# Reshaping a nanobody's loops against ketopantoate hydroxymethyltransferase

The target was ketopantoate hydroxymethyltransferase from Paenibacillus, or possibly one domain of it.

Target sequence: MDQEILNDLALHLNSRITKVVLNGVYEITDFIVKEVTASTVVLNFLIPADDVSLVTLIEVKGDNLRISSKPVNVPITSDNLMLETFDITEVTN

Starting nanobody, numbered sequentially along the chain: EVQLVESGGGLVQPGGSLRLSCAASGFTISNYAMSWVRQAPGKGLEWIGTIFTSGRILYNPSLKSLVTISRDNSKNTLYLQMNSLRAEDTATYYCAAAPGGGPISLFSSGAYWGQGTTVTVSS

Computed backbone of the complex, before any changes:
Amino acid sequence: MDQEILNDLALHLNSRITKVVLNGVYEITDFIVKEVTASTVVLNFLIPADDVSLVTLIEVKGDNLRISSKPVNVPITSDNLMLETFDITEVTN
Amino acid sequence: EVQLVESGGGLVQPGGSLRLSCAASGFTISNYAMSWVRQAPGKGLEWIGTIFTSGRILYNPSLKSLVTISRDNSKNTLYLQMNSLRAEDTATYYCAAAPGGGPISLFSSGAYWGQGTTVTVSS
């Protein structure tokens, strides 16, 4: 599969992402980075320590769509800079 | 003891270049996702880029033309080359090490941070 098509798929995925939701309730819509590079969707965002003290679930969502859901155990003792990536790769069997 | 020590900061004129170093001890940097992050005075943290365990490098697209990340595994040292510096690049620059190859918290338990090195771009 051509690199241009893999990049187009990553662009489409990025267009579907609207927010990150922490613990099912805390929404982040302001991204430091939300872009595609090298067929990878890159999400970079800040978790404010004043608002969140422990992250147990990180969801990446679009409009009426859950894209990713990851159980975690991340204590937030100071503002936390998060990097989430989604690589679009060809799987061969 | 695990330690990350940044060096190479200082005063530089606009348009100038600088290479920052991050010397690691107590762990092997090739087993970690290694990142550069900066914080300008009065601003939040800004991710610069990450070199992953595979050797793949991702950059903040807004900075990609200005920076190059590399590592020297024999010296256990991470580097940040910065070119064409501008006043808005004035910041404290940190390196950070995060375990694993998946989604990465730069501040989670098991992540390591350096003390930072300050770069001032001024005419």

Every structure described here, and every gain or loss in binding, was computed rather than measured.

## Side chains across CDR2 and CDR3

Round 1 made the swaps F52L and L58H in the nanobody's CDR2 loop and F107W in CDR3, and the variant was predicted to bind more loosely than the start. Neither design could be placed reliably on the target, so no contacts explained the cost of rearranging these ring-bearing and hydrophobic side chains. The start remained the current lead.

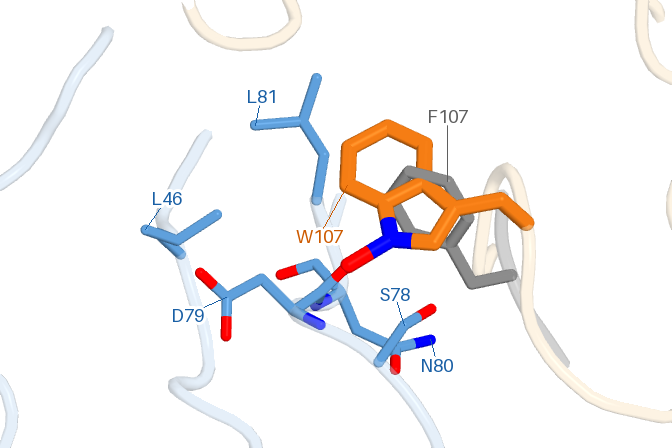
F107W near target Leu46, Asn80 and Leu81, with the old side chain in gray, the new one in orange and target residues in blue. Dashes in these pictures mark polar contacts in a single prediction; the text counts only contacts that most of the models share.

Round 2 paired R56N in CDR2 with P103V in CDR3, and per the model, binding moved downward from the current lead. One swap removed a positive charge and the other released proline's restraint on the backbone. The binding position stayed uncertain, and neither was kept.

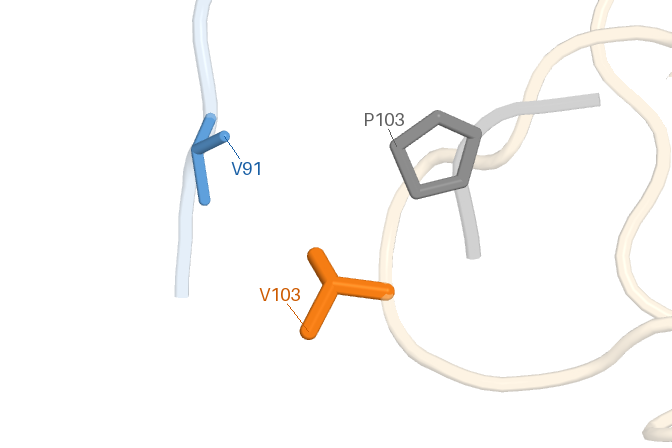
P103V near target Val91, with the old binder laid onto the new pose.

Following R56K, L58N and F107V in round 3, the complex showed impaired predicted binding. CDR2 kept its charge but exchanged a leucine for a polar amide, while CDR3 lost an aromatic ring. Without a dependable structure, the decline could not be traced to any contact.

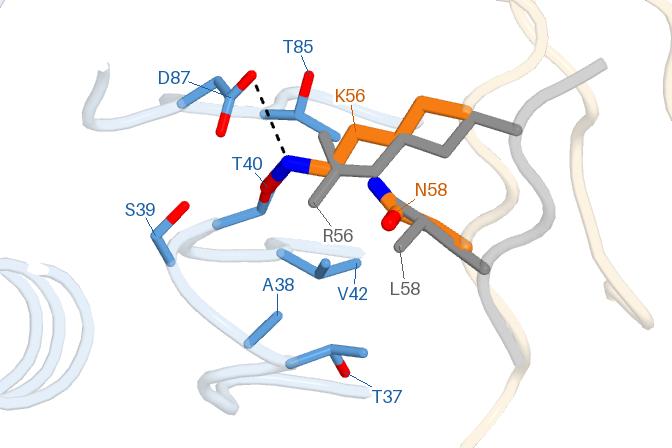
R56K and L58N near target Thr37, Thr40, Val42 and Asp87.

With R56K, I104V and L106Y in round 4, the nanobody was expected to hold the target more loosely than the current lead did. Alongside the conservative CDR2 swap, one CDR3 side chain shrank and another became a bulky aromatic. Again, no convincing arrangement emerged to explain the result.

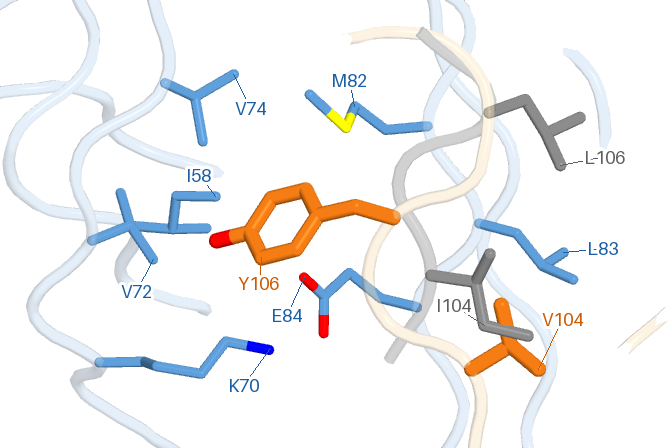
L106Y and I104V near target Val72, Met82 and Leu83, with the old binder laid onto the new pose.

Round 5 tried R56L alone, and modelled binding fell relative to the current lead. Trading the charged CDR2 arginine for a hydrophobic side chain left the nanobody's placement unresolved.

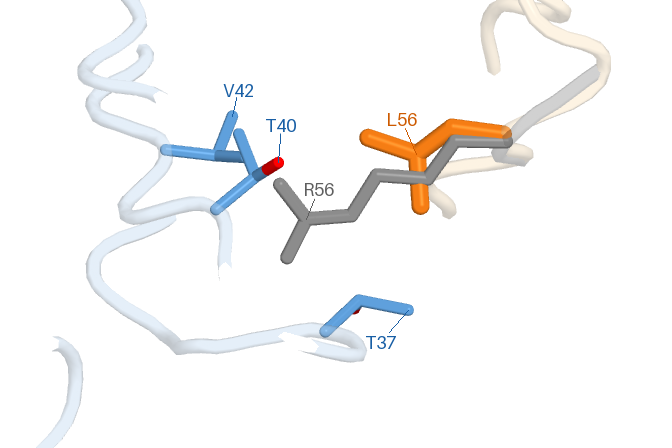
R56L near target Thr37, Thr40 and Val42, with the old binder laid onto the new pose.

After R56Y in round 6, the complex showed weaker computed binding. There were still no trustworthy contacts, but both single swaps had removed the charge at binder position 56, suggesting that it was useful.

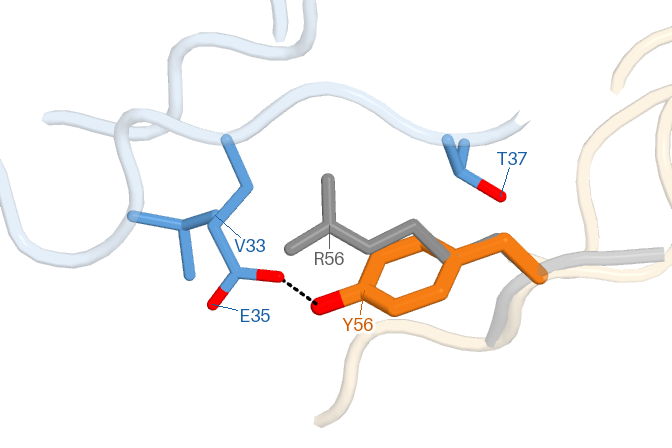
R56Y near target Val33, Glu35 and Thr37, with the old binder laid onto the new pose.

Round 7 put L58R and P103I on the nanobody, which was predicted to bind less tightly as a result. An extra positive charge in CDR2 and a branched hydrophobic residue in CDR3 produced no well-defined complex to interpret. The start was still the current lead.

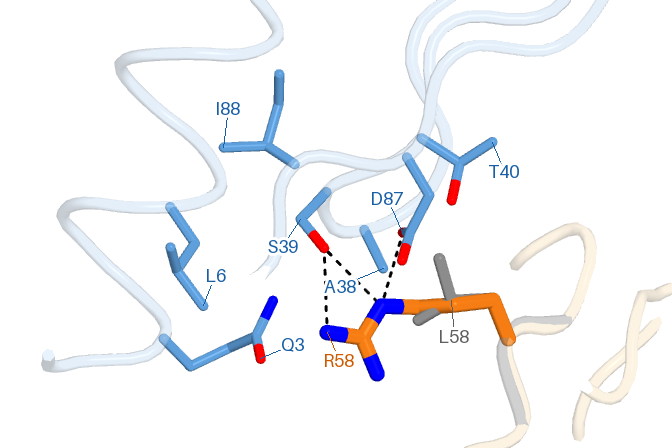
L58R near target Ala38, Thr40 and Asp87, with the old binder laid onto the new pose.

Round 8 combined R56K, F107V and S108G, and per the model, binding moved sharply upward. Where the start had no settled position, this variant had a defined interface. Binder Lys56 formed a salt bridge with target Asp87 and hydrogen-bonded to target Thr40 and the backbone of Ala38. Binder Val107 bonded backbone to backbone with target Leu81, while binder Gly108 only grazed target Ser78, Asp79 and Asn80.

R56K and F107V had also appeared in round 3, so the difference lay in adding Gly108, keeping Leu58, or both. Glycine may have let CDR3 turn close to the target, and binder Leu58 rested against target Thr37 and Thr40. No swap could be credited alone, and all three were carried forward in the current lead.

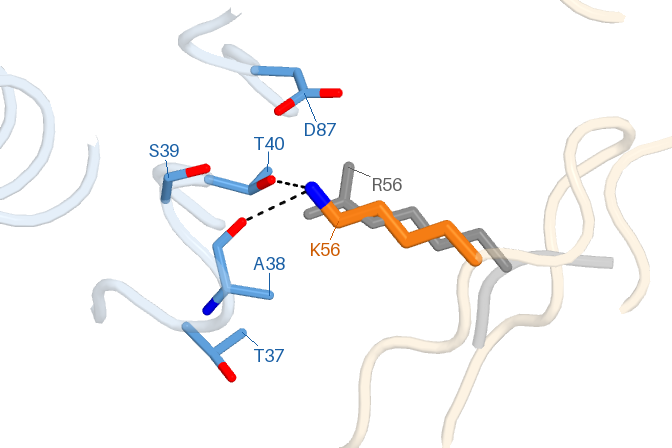
R56K near target Ala38, Thr40 and Asp87.

## CDR3 along the target strand around Leu81 and Leu83

Following G100R, L106D and S109E in round 9, all in CDR3, predicted binding was severely impaired. Binder Gly100 had made no consistent contact, but Leu106 had bonded to the backbone of target Leu81 and nestled against both Leu81 and Leu83. Binder Ser109 had hydrogen-bonded to target Asn80 and the backbone of Pro75.

The variant could no longer be positioned with any certainty. Putting aspartate among leucines was a plausible cause, since burying a charge without a partner is costly, though the other swaps may have contributed.

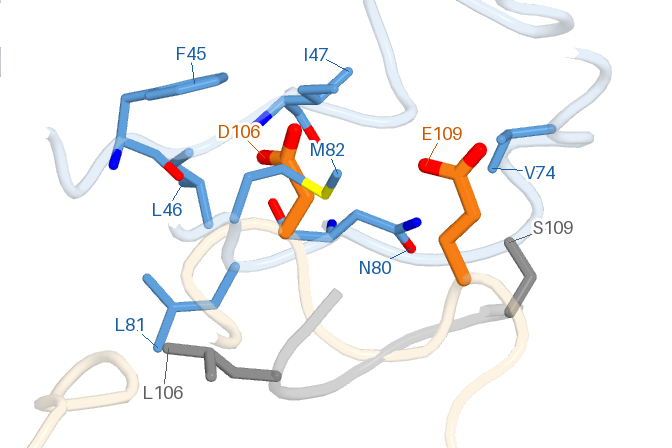
S109E and L106D near target Val74, Asn80 and Leu81, with the variant laid onto the earlier design's pose.

With T53R, P103K and I104P in round 10, the nanobody was predicted to bind far more loosely than the current lead. In CDR2, Thr53 had lacked a steady partner. In CDR3, Pro103 had leaned on target Ile58 and Glu84, and Ile104 had paired its backbone with target Leu83. Proline has no amide hydrogen to donate and fits poorly into a paired strand, which might explain why this triple variant had no reliable binding position.

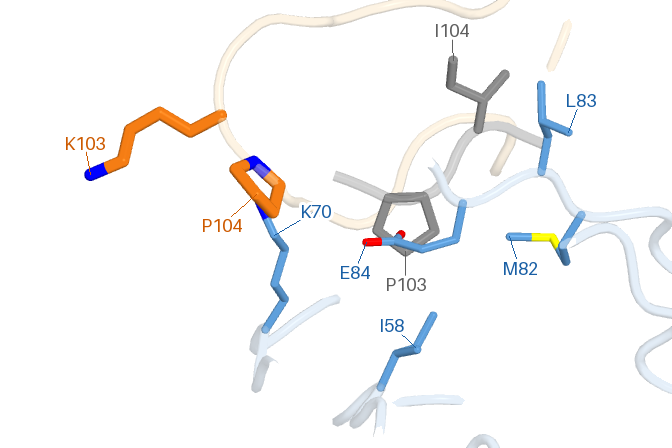
P103K and I104P near target Ile58, Lys70, Leu83 and Glu84, with the variant laid onto the earlier design's pose.

Round 11 introduced L58N, L106W and V107K, and computed binding dropped far below the current lead. Binder Leu58 had covered target Thr37 and Thr40, while binder Leu106 and Val107 had both held the backbone of target Leu81. No clear interface survived. Tryptophan may have been too large for the leucine's place, or the more polar asparagine and lysine may have suited their surroundings poorly.

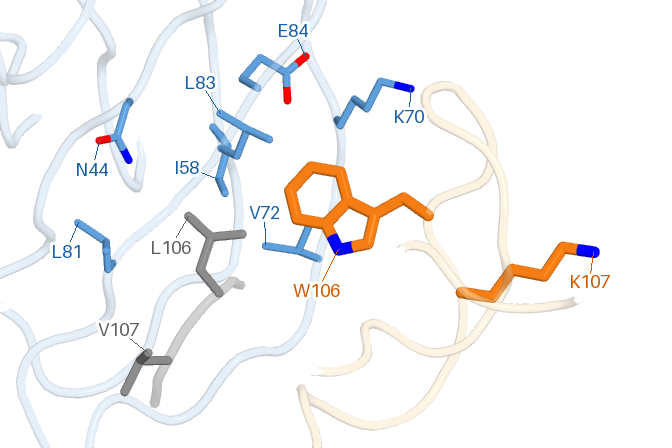
L106W and V107K near target Asn44, Leu81 and Leu83, with the variant laid onto the earlier design's pose.

After K56N, I104M and G108Q in round 12, the complex showed much weaker predicted binding, and its geometry became uncertain. Neutral asparagine could not reproduce the salt bridge from binder Lys56 to target Asp87. Glutamine added bulk where binder Gly108 had skimmed target Ser78 through Asn80. Methionine could in principle have kept the backbone bond to target Leu83, but its effect was not separated. The round 8 design remained the current lead.

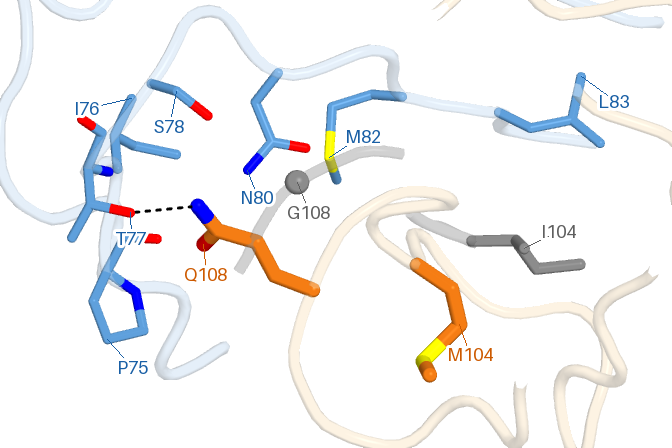
I104M and G108Q near target Ser78, Asn80, Met82 and Leu83.

## The surface around target Met82

Round 13 made the CDR3 swaps P103L and V107F, and the nanobody was predicted to bind more tightly. Where binder Pro103 had met target Ile58 and Glu84, Leu103 lay against target Lys70, Met82 and Glu84. Leucine can pack with methionine and with the hydrocarbon stems of charged residues. Binder Phe107, a return to the starting residue, kept the backbone bond to target Leu81.

Neighbouring contacts changed too. Binder Gly102 gained a backbone bond to target Thr85, binder Ile104 settled onto target Leu83, and binder Leu106 reached target Met82, although binder Leu58 lost touch with target Thr40. Removing proline may have let the strand pairing extend, but the swaps were not tested separately. Both entered the current lead.

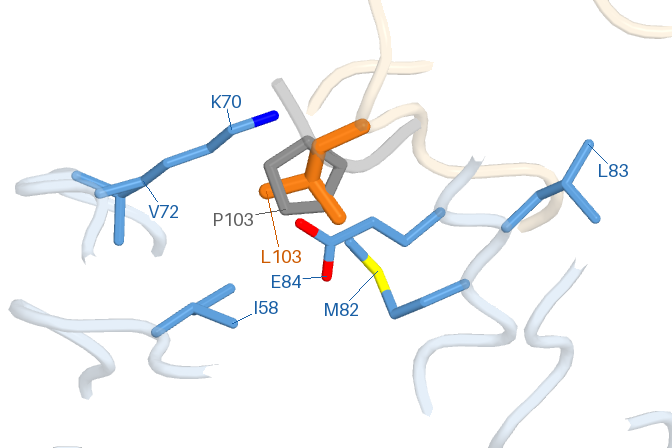
P103L near target Ile58, Lys70, Met82 and Glu84.

Round 14 tested S105A alone, and per the model, binding rose above the current lead. This CDR3 residue sat against target Met82 both before and after, so the contacts did not explain the gain by themselves. Alanine is serine without the hydroxyl, and shedding that polar group probably suited the nonpolar methionine. The Ala105 variant became the current lead.

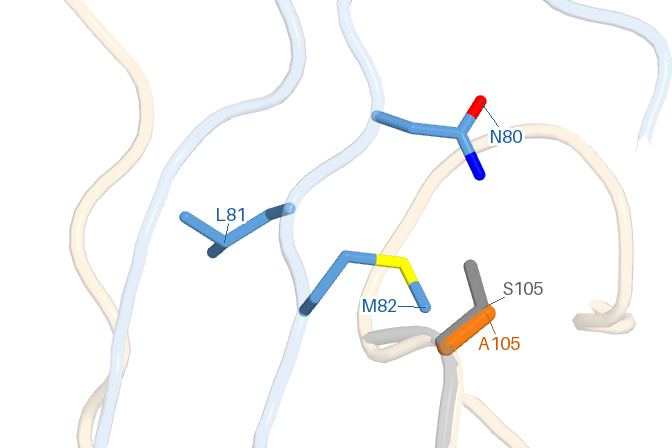
S105A near target Asn80, Leu81 and Met82.

Following L103H, I104F and A105F in round 15, modelled binding was greatly impaired. Binder His103 merely brushed target Lys70 and Glu84, and binder Phe105 made only glancing contact with target Met82, where alanine had fitted closely. Binder Phe104 lost isoleucine's backbone bond and packing with target Leu83, lying instead against target Lys70, Val72, Met82 and Glu84. Together, the rings seemed to have pushed CDR3 out of alignment with the strand, and none was kept.

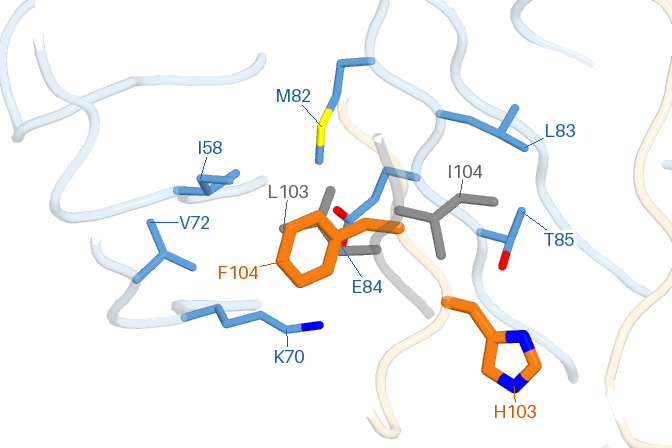
L103H and I104F near target Lys70, Val72, Met82, Leu83 and Glu84.

## CDR2 and CDR3 between target Leu81 and Asp87

With K56R and L103E in round 16, the nanobody was expected to bind far more loosely than the current lead. Binder Lys56 had engaged target Thr40 and Asp87, and binder Leu103 had covered target Lys70, Met82 and Glu84, but the variant found no dependable placement. Glutamate may have been unwelcome beside the target's methionine and glutamate, despite the nearby lysine. Arginine preserved the charge at binder position 56, though its broader tip might have fitted less well.

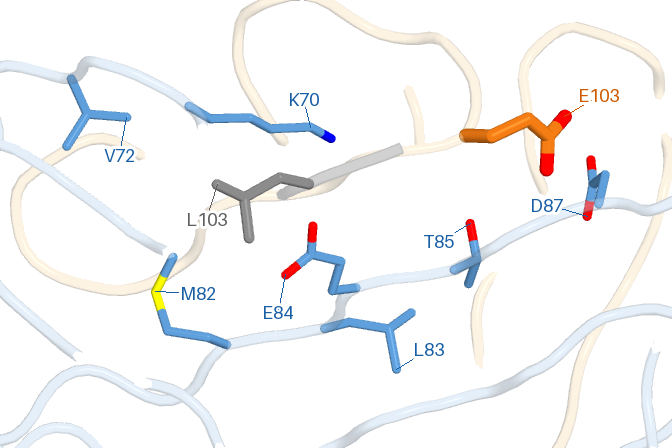
L103E near target Lys70, Met82 and Glu84, with the variant laid onto the earlier design's pose.

Round 17 brought in F52I, I104V and F107I, and computed binding moved steeply downward from the current lead. In CDR2, position 52 exchanged faint contact with target Leu83 and Thr85 for faint contact with Asp87. Binder Val104 kept the backbone bond and packing with target Leu83, and binder Ile107 kept the bond to target Leu81.

Binder Leu106 lost its contact with target Met82, while binder Thr50, Lys56 and Leu58 gained packing against target Leu83, Ala38 and Thr40, respectively. These shifts did not account for so large a decline. The aromatic rings may have been supporting the nanobody's own loops.

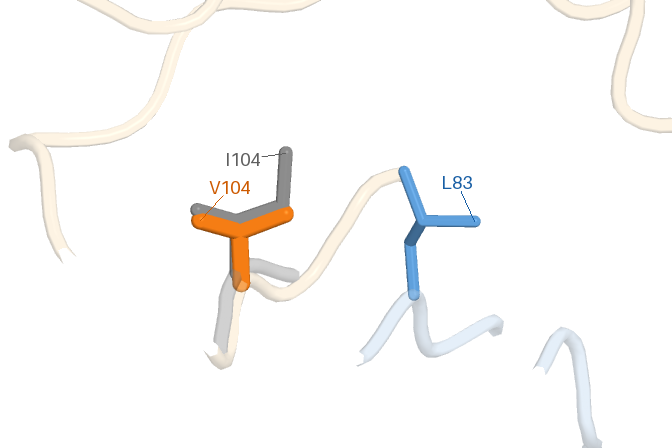
I104V beside target Leu83.

## The whole interface

The best design overall came from round 14 and was predicted to bind far better than the start, with a confidently modelled interface. It carried R56K, P103L, S105A and S108G.

Final sequence: EVQLVESGGGLVQPGGSLRLSCAASGFTISNYAMSWVRQAPGKGLEWIGTIFTSGKILYNPSLKSLVTISRDNSKNTLYLQMNSLRAEDTATYYCAAAPGGGLIALFGSGAYWGQGTTVTVSS

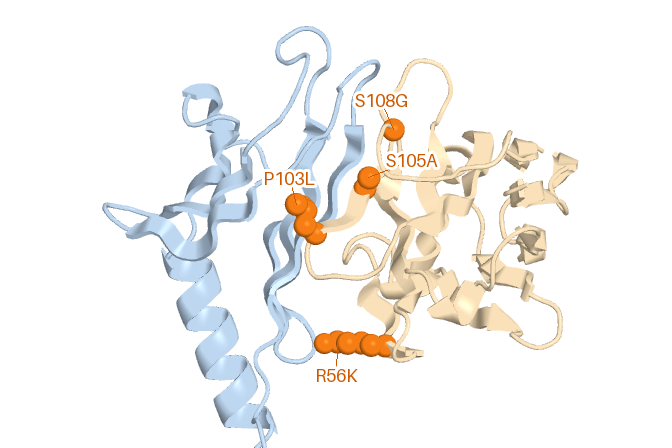
The final complex, with the target in pale blue, the binder in pale orange and the side chains that differ from the start as orange spheres.

Above all, the predictions favored a CDR3 that paired with the target's strand. Backbone hydrogen bonds joined binder Gly102 to target Thr85, binder Ile104 to target Leu83, and binder Leu106 and Phe107 to target Leu81. Along this stretch, the preferred binder had medium-sized aliphatic side chains at 103, 104 and 106, and a small nonpolar alanine at 105. Position 107 could make its bond with valine or phenylalanine. Glycine followed at 108, and Ser109 hydrogen-bonded to target Pro75 and Asn80.

Outside CDR3, the predictions favored lysine at binder position 56, facing target Thr40 and Asp87. The framework also contributed, though it was never varied. Binder Val37 and Leu45 met target Leu81, binder Trp47 covered target Val33, Val42, Asn44 and Leu83, and binder Pro61 rested on target Val33 and Glu35.

The predictions disfavored removing the charge at binder position 56, adding charges or large rings within 103 to 106, placing proline at 104, adding bulk at 108, and trimming Phe52, Ile104 and Phe107 together. Most of these lessons came from combined swaps, so they were less certain for any one position than the preference for alanine over serine at 105.